Engineer: The starting design is a 90-residue minibinder against prefoldin subunit beta from the Asgard group.

Target: MAQSIPPALEQELRKFENLRKQYESFQMTNQTMQQELNEVNATLDELKKQPDDVTTYKSVGSVMFEVDKSKLMDDLDDRQKTLEMRLASTKKKLEKLSTDLQELQNKIQVELGKQNLRLQ

Starting binder: GPELNLPDYSIVSLEVDEERKIISLVLQDENGNLHSFVASRAGGDFILLPIFTPNPDDPDPADLPTPEEIRRVVREAHIFLRDLYRELFD

Predicted complex (target, then binder):
């Protein structure tokens, strides 16, 4: 470029873009896990309404497997616990990234203001 | 859309809970017996809960479906509900 950005500012811009991509990735993961948790919870609620002797089936591809209701509920309870733990962890990462992004954005805006004054 | 391959059965109800992503289907055979299904997805797996309710006004055991017929109805209901679930929610 005919007028170059100072190397330190260019490094901050690259860091900001990398953090923004990380934030977007964790946000997508968070949405997927929340949807899966909602599905697990809804299935558990339906299983609790059914008689204890209900036959349950689990489908893998085109094949169905008969599964004991109690085993299915245990597996889903374990899945629920895992998803809740992962969601809590992802939420903490998103909060930290959001804070870091805001701080870096403010720093970049100050440095851009300094460049405008220098170019005058 | 998916088609149910059970021409001798009537669909009594087909209900979709879009918020919870649950599909409920009730079929009736020629003798008034009911085959109910609740379908959901959890942990990446498609879950099917079949419930058979014999017609209380028909005590004749010869009018009950055989175990083989029940397996056939479950299989066809599974295919239909799985495909409908994917169409609606995927």

How does it sit?

Analyst: The binder's fourth strand pairs with a target strand, its Phe46 and Leu48 making backbone hydrogen bonds to the target's Ser59 and Tyr57. Binder Ile47 and Leu49 reach toward the neighboring target helices, and the binder's helix covers target Tyr57, Ser59 and Met64. Two salt bridges join binder Arg20 to target Glu46 and binder Asp45 to target Lys58. All structures and outcomes here come from computation, not experiment.

Engineer: What does L49Y do on the fourth strand?

Analyst: The modelled interface deteriorates. Tyrosine keeps leucine's contacts with target Leu47 and Thr56 and adds Glu46 and Gln50, but binder Val38 and Ala42 lose their packing on target Glu46 and Leu76, respectively. The ring may be too bulky for its neighbors to stay seated.

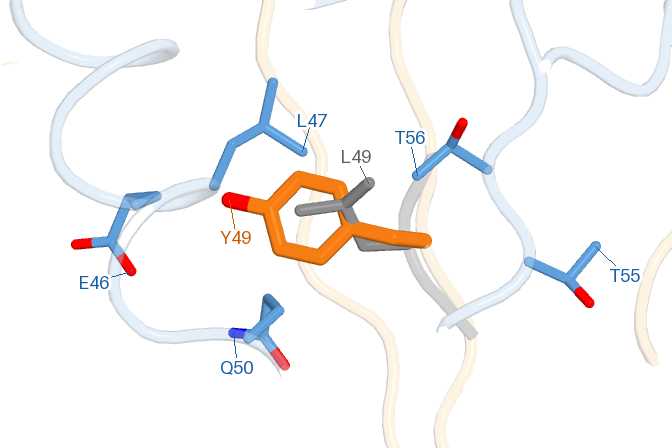
L49Y, with the old side chain gray, the new one orange, and target Glu46, Leu47, Gln50, Thr55 and Thr56 blue. Here and below, any dashes link polar atoms that lie close in one sampled model; the text goes by what most predictions agree on, which may be fewer bonds.

Engineer: And I22Y/H78M, on the second strand and the helix?

Analyst: The pair is predicted to be strongly deleterious, and the binder can no longer be placed reliably. Its Ile22 originally rests on target Ala42 and Glu46, while its His78 touches target Met64 and hydrogen-bonds to Ser59. Added bulk or the loss of that polar partner could be responsible.

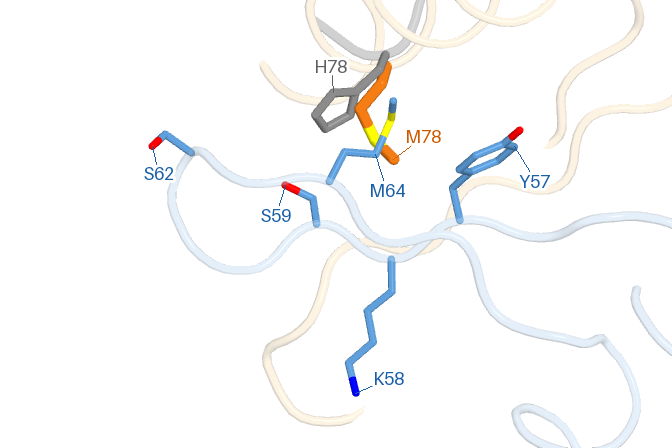
H78M beside target Tyr57, Lys58, Ser59, Ser62 and Met64.

Engineer: What about F46W, in the paired strand?

Analyst: It is predicted to be deleterious. Tryptophan keeps the backbone bond and packing with target Ser59, while binder Ile22 and Ala42 lose touch with target Glu46 and Leu76, respectively. The larger ring gains nothing and may shift the binder.

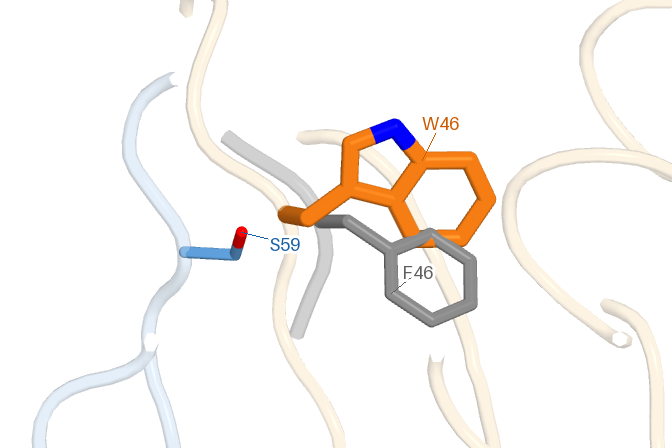
F46W next to target Ser59.

Engineer: How does the loop substitution R20N fare?

Analyst: The modelled interface deteriorates. Arginine bridges to target Glu46, despite lying near the like-charged Lys49. The short, uncharged asparagine only touches target Ala42, so the missing salt bridge is a plausible cause.

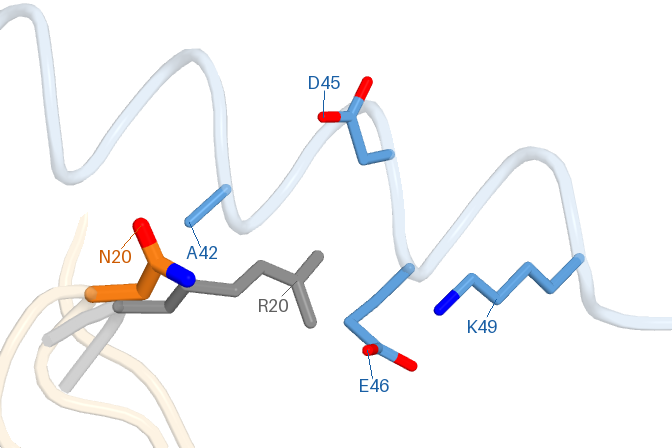
R20N with target Ala42, Asp45, Glu46 and Lys49.

Engineer: Suppose L49Y comes with a third-strand substitution, as R41S/L49Y?

Analyst: That is predicted to be highly deleterious, with no dependable placement. In the starting design, binder Arg41 only grazes target Glu39 and Thr43. The drop exceeds that of L49Y alone, suggesting that serine adds to the cost, though such light contacts do not explain why.

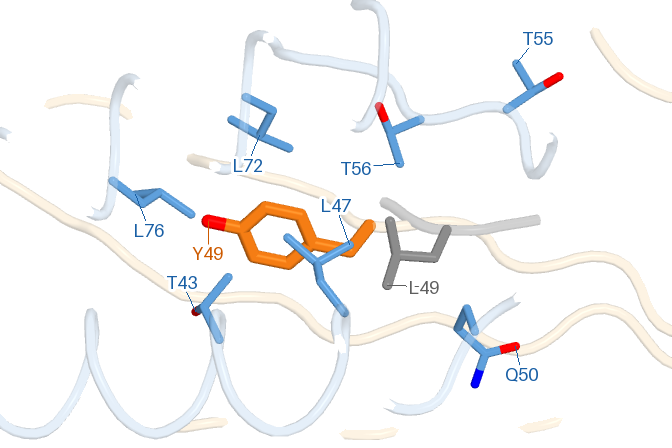
L49Y among target Thr43, Leu47, Gln50, Thr55, Thr56, Leu72 and Leu76.

Engineer: What happens with P50F, farther along the fourth strand?

Analyst: The modelled interface improves, and this variant becomes the working design. Proline leans on target Tyr57 but has no backbone NH to donate. Phenylalanine packs on target Thr55 and forms a backbone hydrogen bond with it, so the gain probably comes from longer strand pairing. Binder Leu48 also settles on target Tyr57, binder Ile51 meets target Pro51, and binder Arg41 gains a backbone-mediated hydrogen bond with target Thr43.

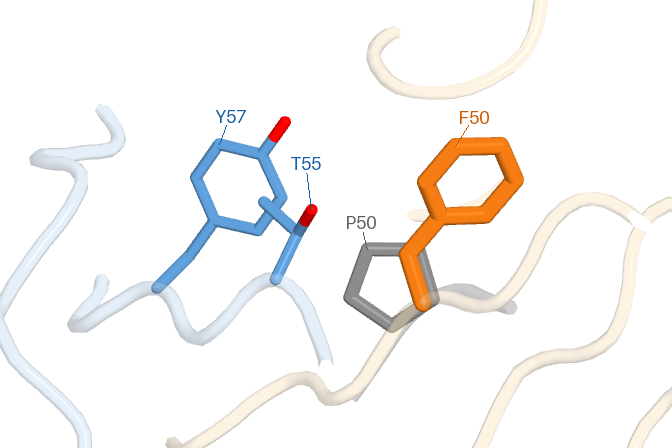
P50F alongside target Thr55 and Tyr57.

Engineer: From there, what does I47E/L48S do to the middle of that strand?

Analyst: The modelled interface deteriorates sharply, leaving the binder's position uncertain. Its Ile47 normally sits against target Thr43, Lys58 and Leu72, and its Leu48 against target Tyr57. A charge and a small hydroxyl probably suit those greasy contacts poorly, though their effects cannot be separated.

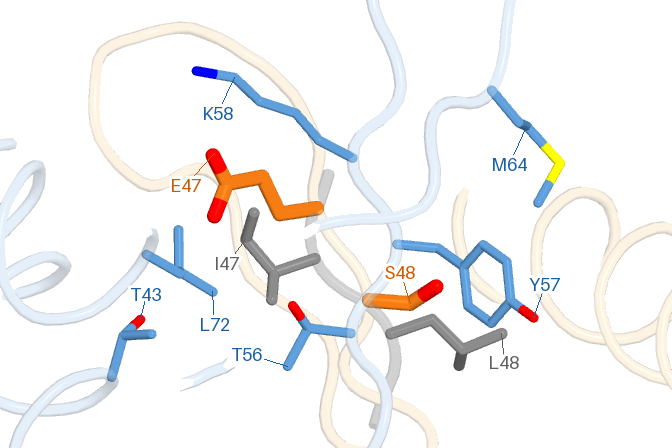
I47E/L48S with target Thr43, Thr56, Tyr57, Lys58, Met64 and Leu72.

Engineer: And reversing a charge on the helix with R75E?

Analyst: That is predicted to be neutral, so it is not kept. Arginine has no consistent partner and glutamate just brushes target Met64, suggesting that charge matters little here.

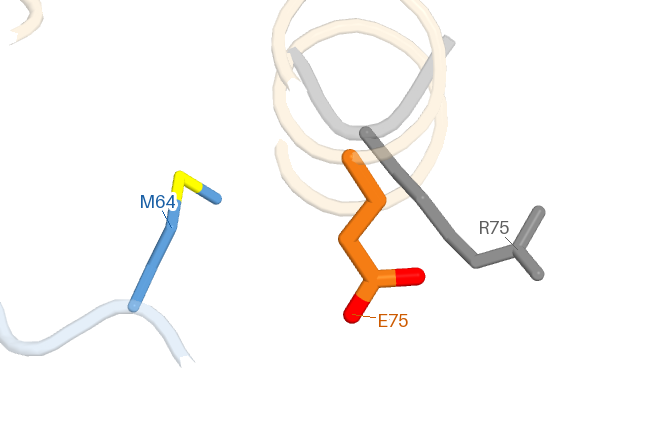
R75E near target Met64.

Engineer: What about R20N/F46L?

Analyst: The modelled interface is essentially unchanged, and the working design stays. Leucine preserves phenylalanine's backbone bond and packing with target Ser59, although binder Asp45 and Leu49 lose contact with target Lys58 and Glu46, respectively. In this working design, binder Arg20 only touches target Ala42, as asparagine does. Having no salt bridge to lose may explain the milder result than before, but the leucine could contribute.

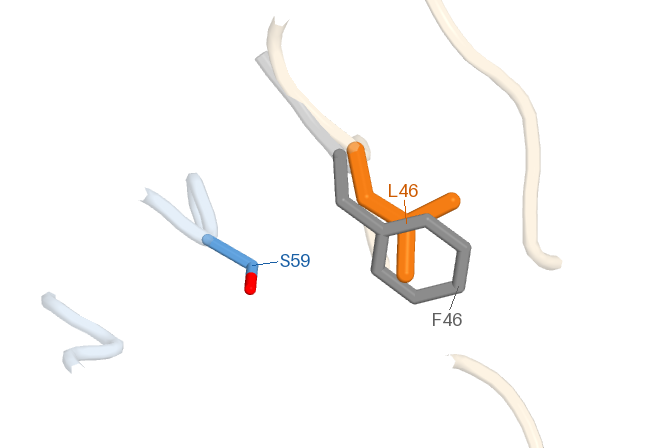
F46L against target Ser59.

Engineer: How about two helix substitutions, R75Q/H78R?

Analyst: Together they are predicted to be deleterious. Glutamine skims target Met64, and arginine repeats histidine's hydrogen bond to target Ser59 and its packing on Ser59 and Met64. The contacts do not explain the decline. The tolerance of R75E makes H78R the likelier cause, but it is not isolated.

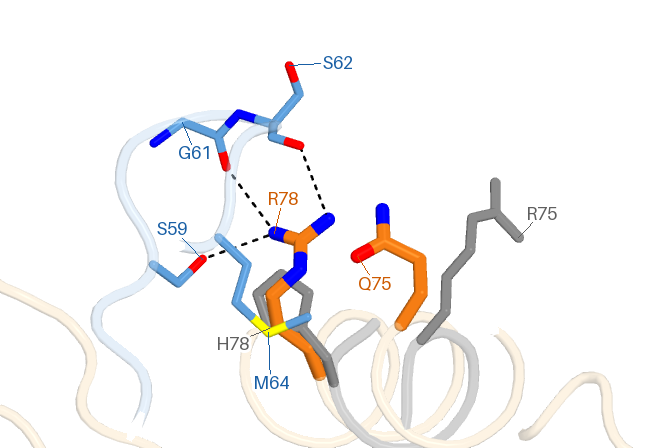
R75Q/H78R beside target Ser59, Gly61, Ser62 and Met64.

Engineer: Does L48I change anything?

Analyst: It is predicted to be neutral and is not carried forward. Both side chains pack on target Tyr57 with the backbone bond intact, as might be expected of similarly sized hydrophobic residues.

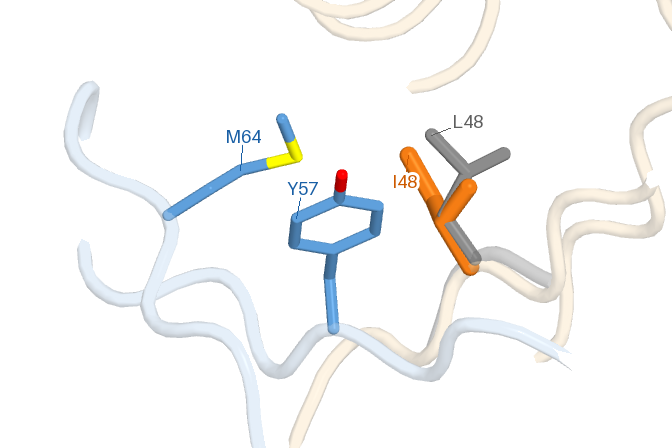
L48I with target Tyr57 and Met64.

Engineer: And K21R on the second strand?

Analyst: The modelled interface holds steady, so lysine stays. It lightly touches target Gln35 and Glu39, whereas arginine forms a salt bridge with Glu39. An extra ion pair need not bring a gain, perhaps because water competes for the charges.

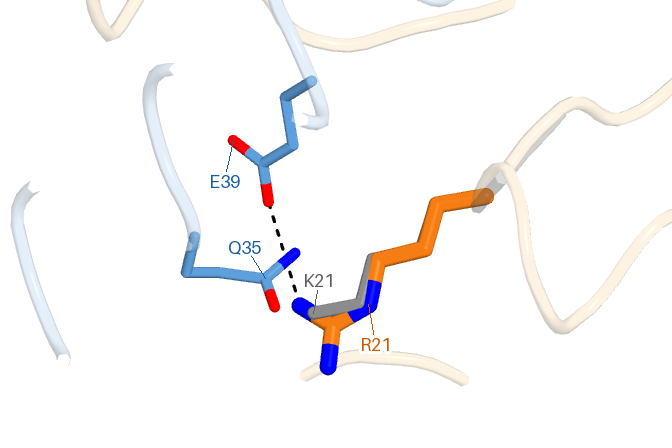
K21R near target Gln35 and Glu39.

Engineer: What does I47M do?

Analyst: The modelled interface deteriorates. Methionine still reaches target Lys58 and Leu72 but misses Thr43, while binder Ala42 and Leu48 come away from target Leu76 and Tyr57, respectively. Isoleucine's branched shape seems to matter as well as its hydrophobicity.

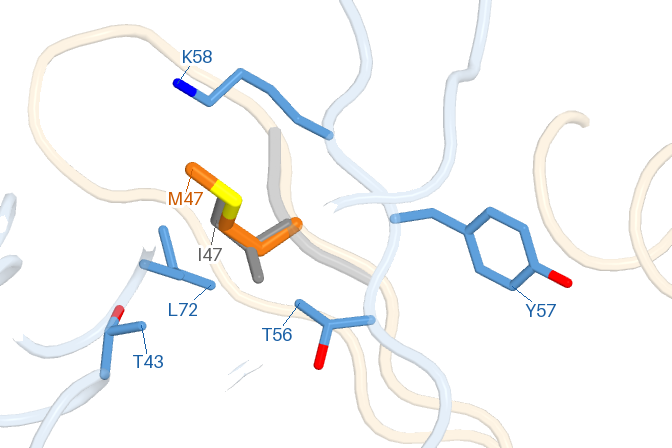
I47M among target Thr43, Thr56, Tyr57, Lys58 and Leu72.

Engineer: What about S40G/I51R, on the third and fourth strands?

Analyst: This variant is predicted to be beneficial and becomes the working design. Isoleucine packs on target Pro51 and Val54; arginine keeps Pro51 and forms a salt bridge with Asp53 in the same loop. Glycine gives up serine's hydrogen bond to target Thr43. Binder Lys21 now bridges to target Glu39, while binder Ala42 loses target Thr43 and Leu76. The new charge pairs may outweigh those losses, but neither substitution can be credited alone.

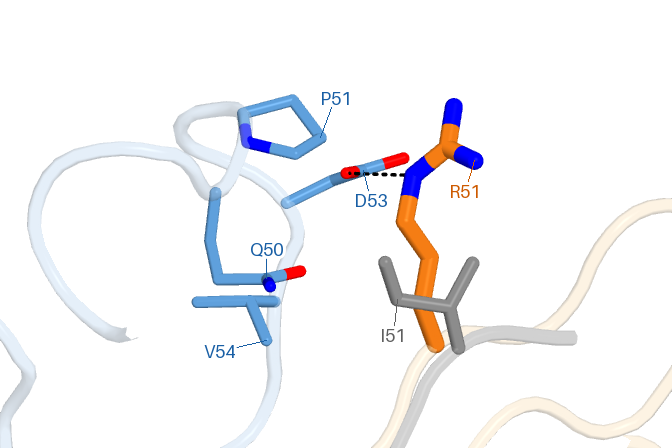
I51R by target Gln50, Pro51, Asp53 and Val54.

Engineer: On that background, how does L49Y/V74R fare?

Analyst: The modelled interface deteriorates markedly. Tyrosine keeps leucine's present contacts with target Glu46, Leu47, Gln50 and Thr56 and hydrogen-bonds to the Thr43 backbone. On the binder's helix, arginine retains valine's packing on target Tyr57, adding a hydrogen bond to it and contact with Met64. Yet binder Leu48 and Phe50 stop packing on target Tyr57 and Thr55, respectively. The larger side chains may be prying the strands apart.

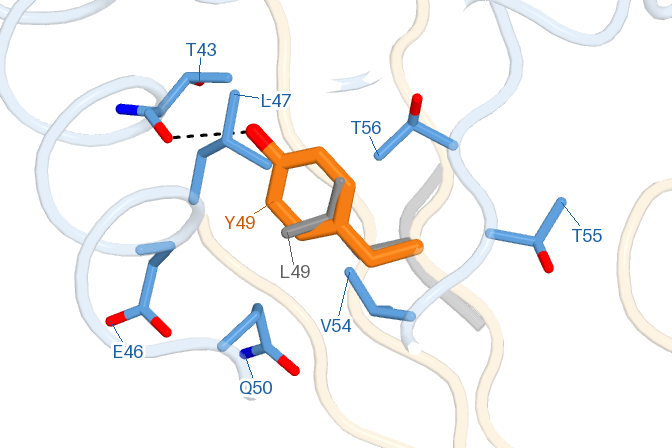
L49Y with target Thr43, Glu46, Leu47, Gln50, Val54, Thr55 and Thr56.

Engineer: And R20Y/I22D?

Analyst: It is predicted to be strongly deleterious. Binder Arg20 now bridges to target Glu46 again and hydrogen-bonds to the target's Ala42 backbone; tyrosine merely packs on that alanine. Aspartate replaces isoleucine's packing with a negative charge near Glu46, which probably repels it. Binder Ala42 regains target Thr43 and Leu76, but binder Lys21 and Leu49 lose target Glu39 and Glu46, respectively.

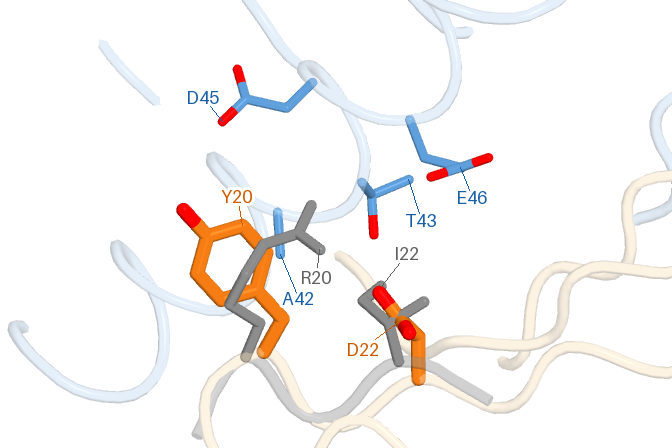
R20Y/I22D facing target Ala42, Thr43, Asp45 and Glu46.

Engineer: What does L49K do?

Analyst: The modelled interface deteriorates severely, and no trustworthy arrangement emerges. Leucine nestles among target Glu46, Leu47, Gln50 and Thr56. Burying a charge there is probably costly, even with a glutamate nearby.

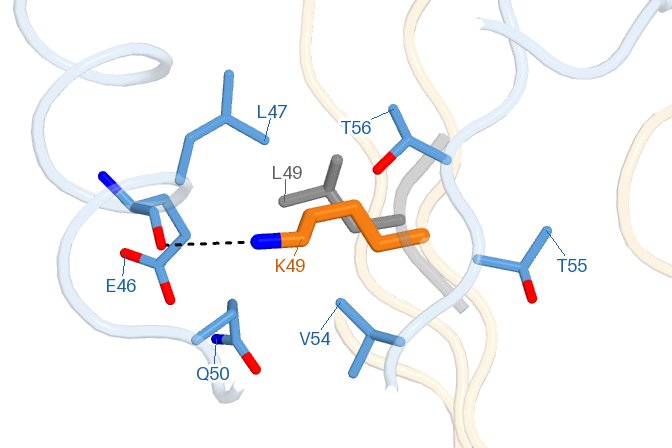
L49K amid target Glu46, Leu47, Gln50, Val54, Thr55 and Thr56.

Engineer: And L49M?

Analyst: That is predicted to be neutral, and leucine stays. Methionine keeps target Glu46, Leu47 and Gln50, dropping only Thr56. Taken with tyrosine and lysine, this suggests a site for a medium-sized, nonpolar side chain.

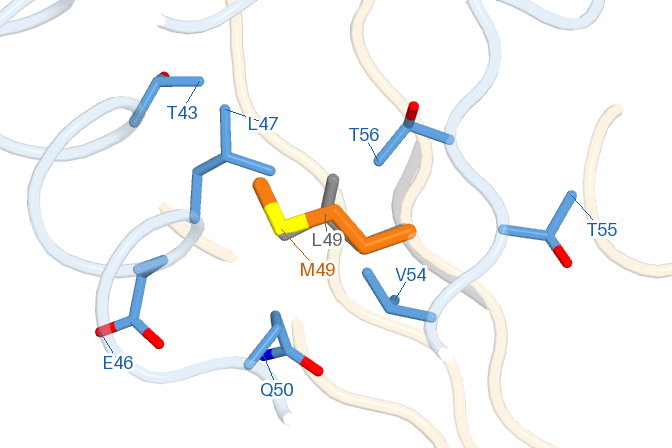
L49M with target Thr43, Glu46, Leu47, Gln50, Val54, Thr55 and Thr56.

Engineer: What about F50H?

Analyst: The modelled interface is about the same, so phenylalanine remains. Histidine loses the packing on target Thr55 but keeps the backbone bond, supporting the idea that strand pairing matters more here than the particular ring.

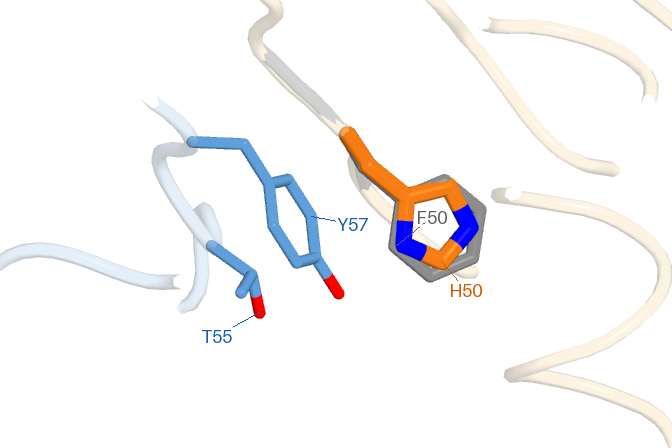
F50H alongside target Thr55 and Tyr57.

Engineer: Which design comes out best overall?

Analyst: The one carrying S40G/P50F/I51R. Its modelled interface improves greatly on the start and is predicted with confidence.

Final binder: GPELNLPDYSIVSLEVDEERKIISLVLQDENGNLHSFVAGRAGGDFILLFRFTPNPDDPDPADLPTPEEIRRVVREAHIFLRDLYRELFD

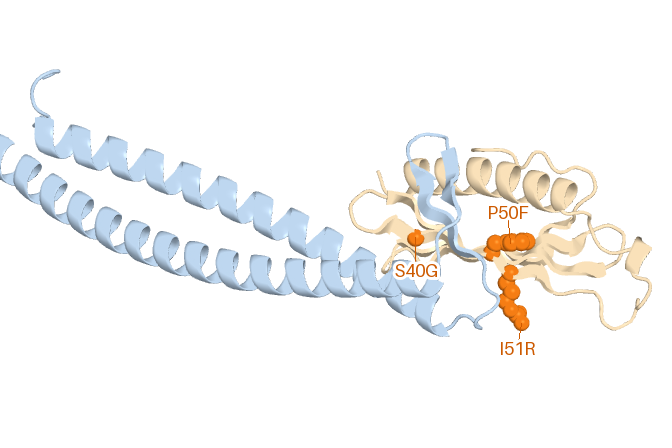
The final complex, with the target pale blue, the binder pale orange and the side chains that differ from the start as orange spheres.

Engineer: So what does this target want from a binder?

Analyst: The predictions favor an unbroken strand, with binder positions 46, 48 and 50 paired to target Ser59, Tyr57 and Thr55. Position 50 does better with phenylalanine or histidine than with proline. Side chains along that strand should be fitted and hydrophobic: isoleucine at 47, leucine or isoleucine at 48, and leucine or methionine at 49.

Around this core, the favored design sets binder Arg20, Lys21 and Arg51 against target Glu46, Glu39 and Asp53, respectively, with the support for Arg51 tied to binder Gly40. It also keeps binder Ile22, Val74 and His78, although these change only in paired substitutions.

The predictions disfavor tryptophan at binder position 46, methionine at 47, and tyrosine or lysine at 49. Less certainly, they argue against making 47 and 48 polar or placing an acid near target Glu46. New contacts seem to help little when they unseat existing packing.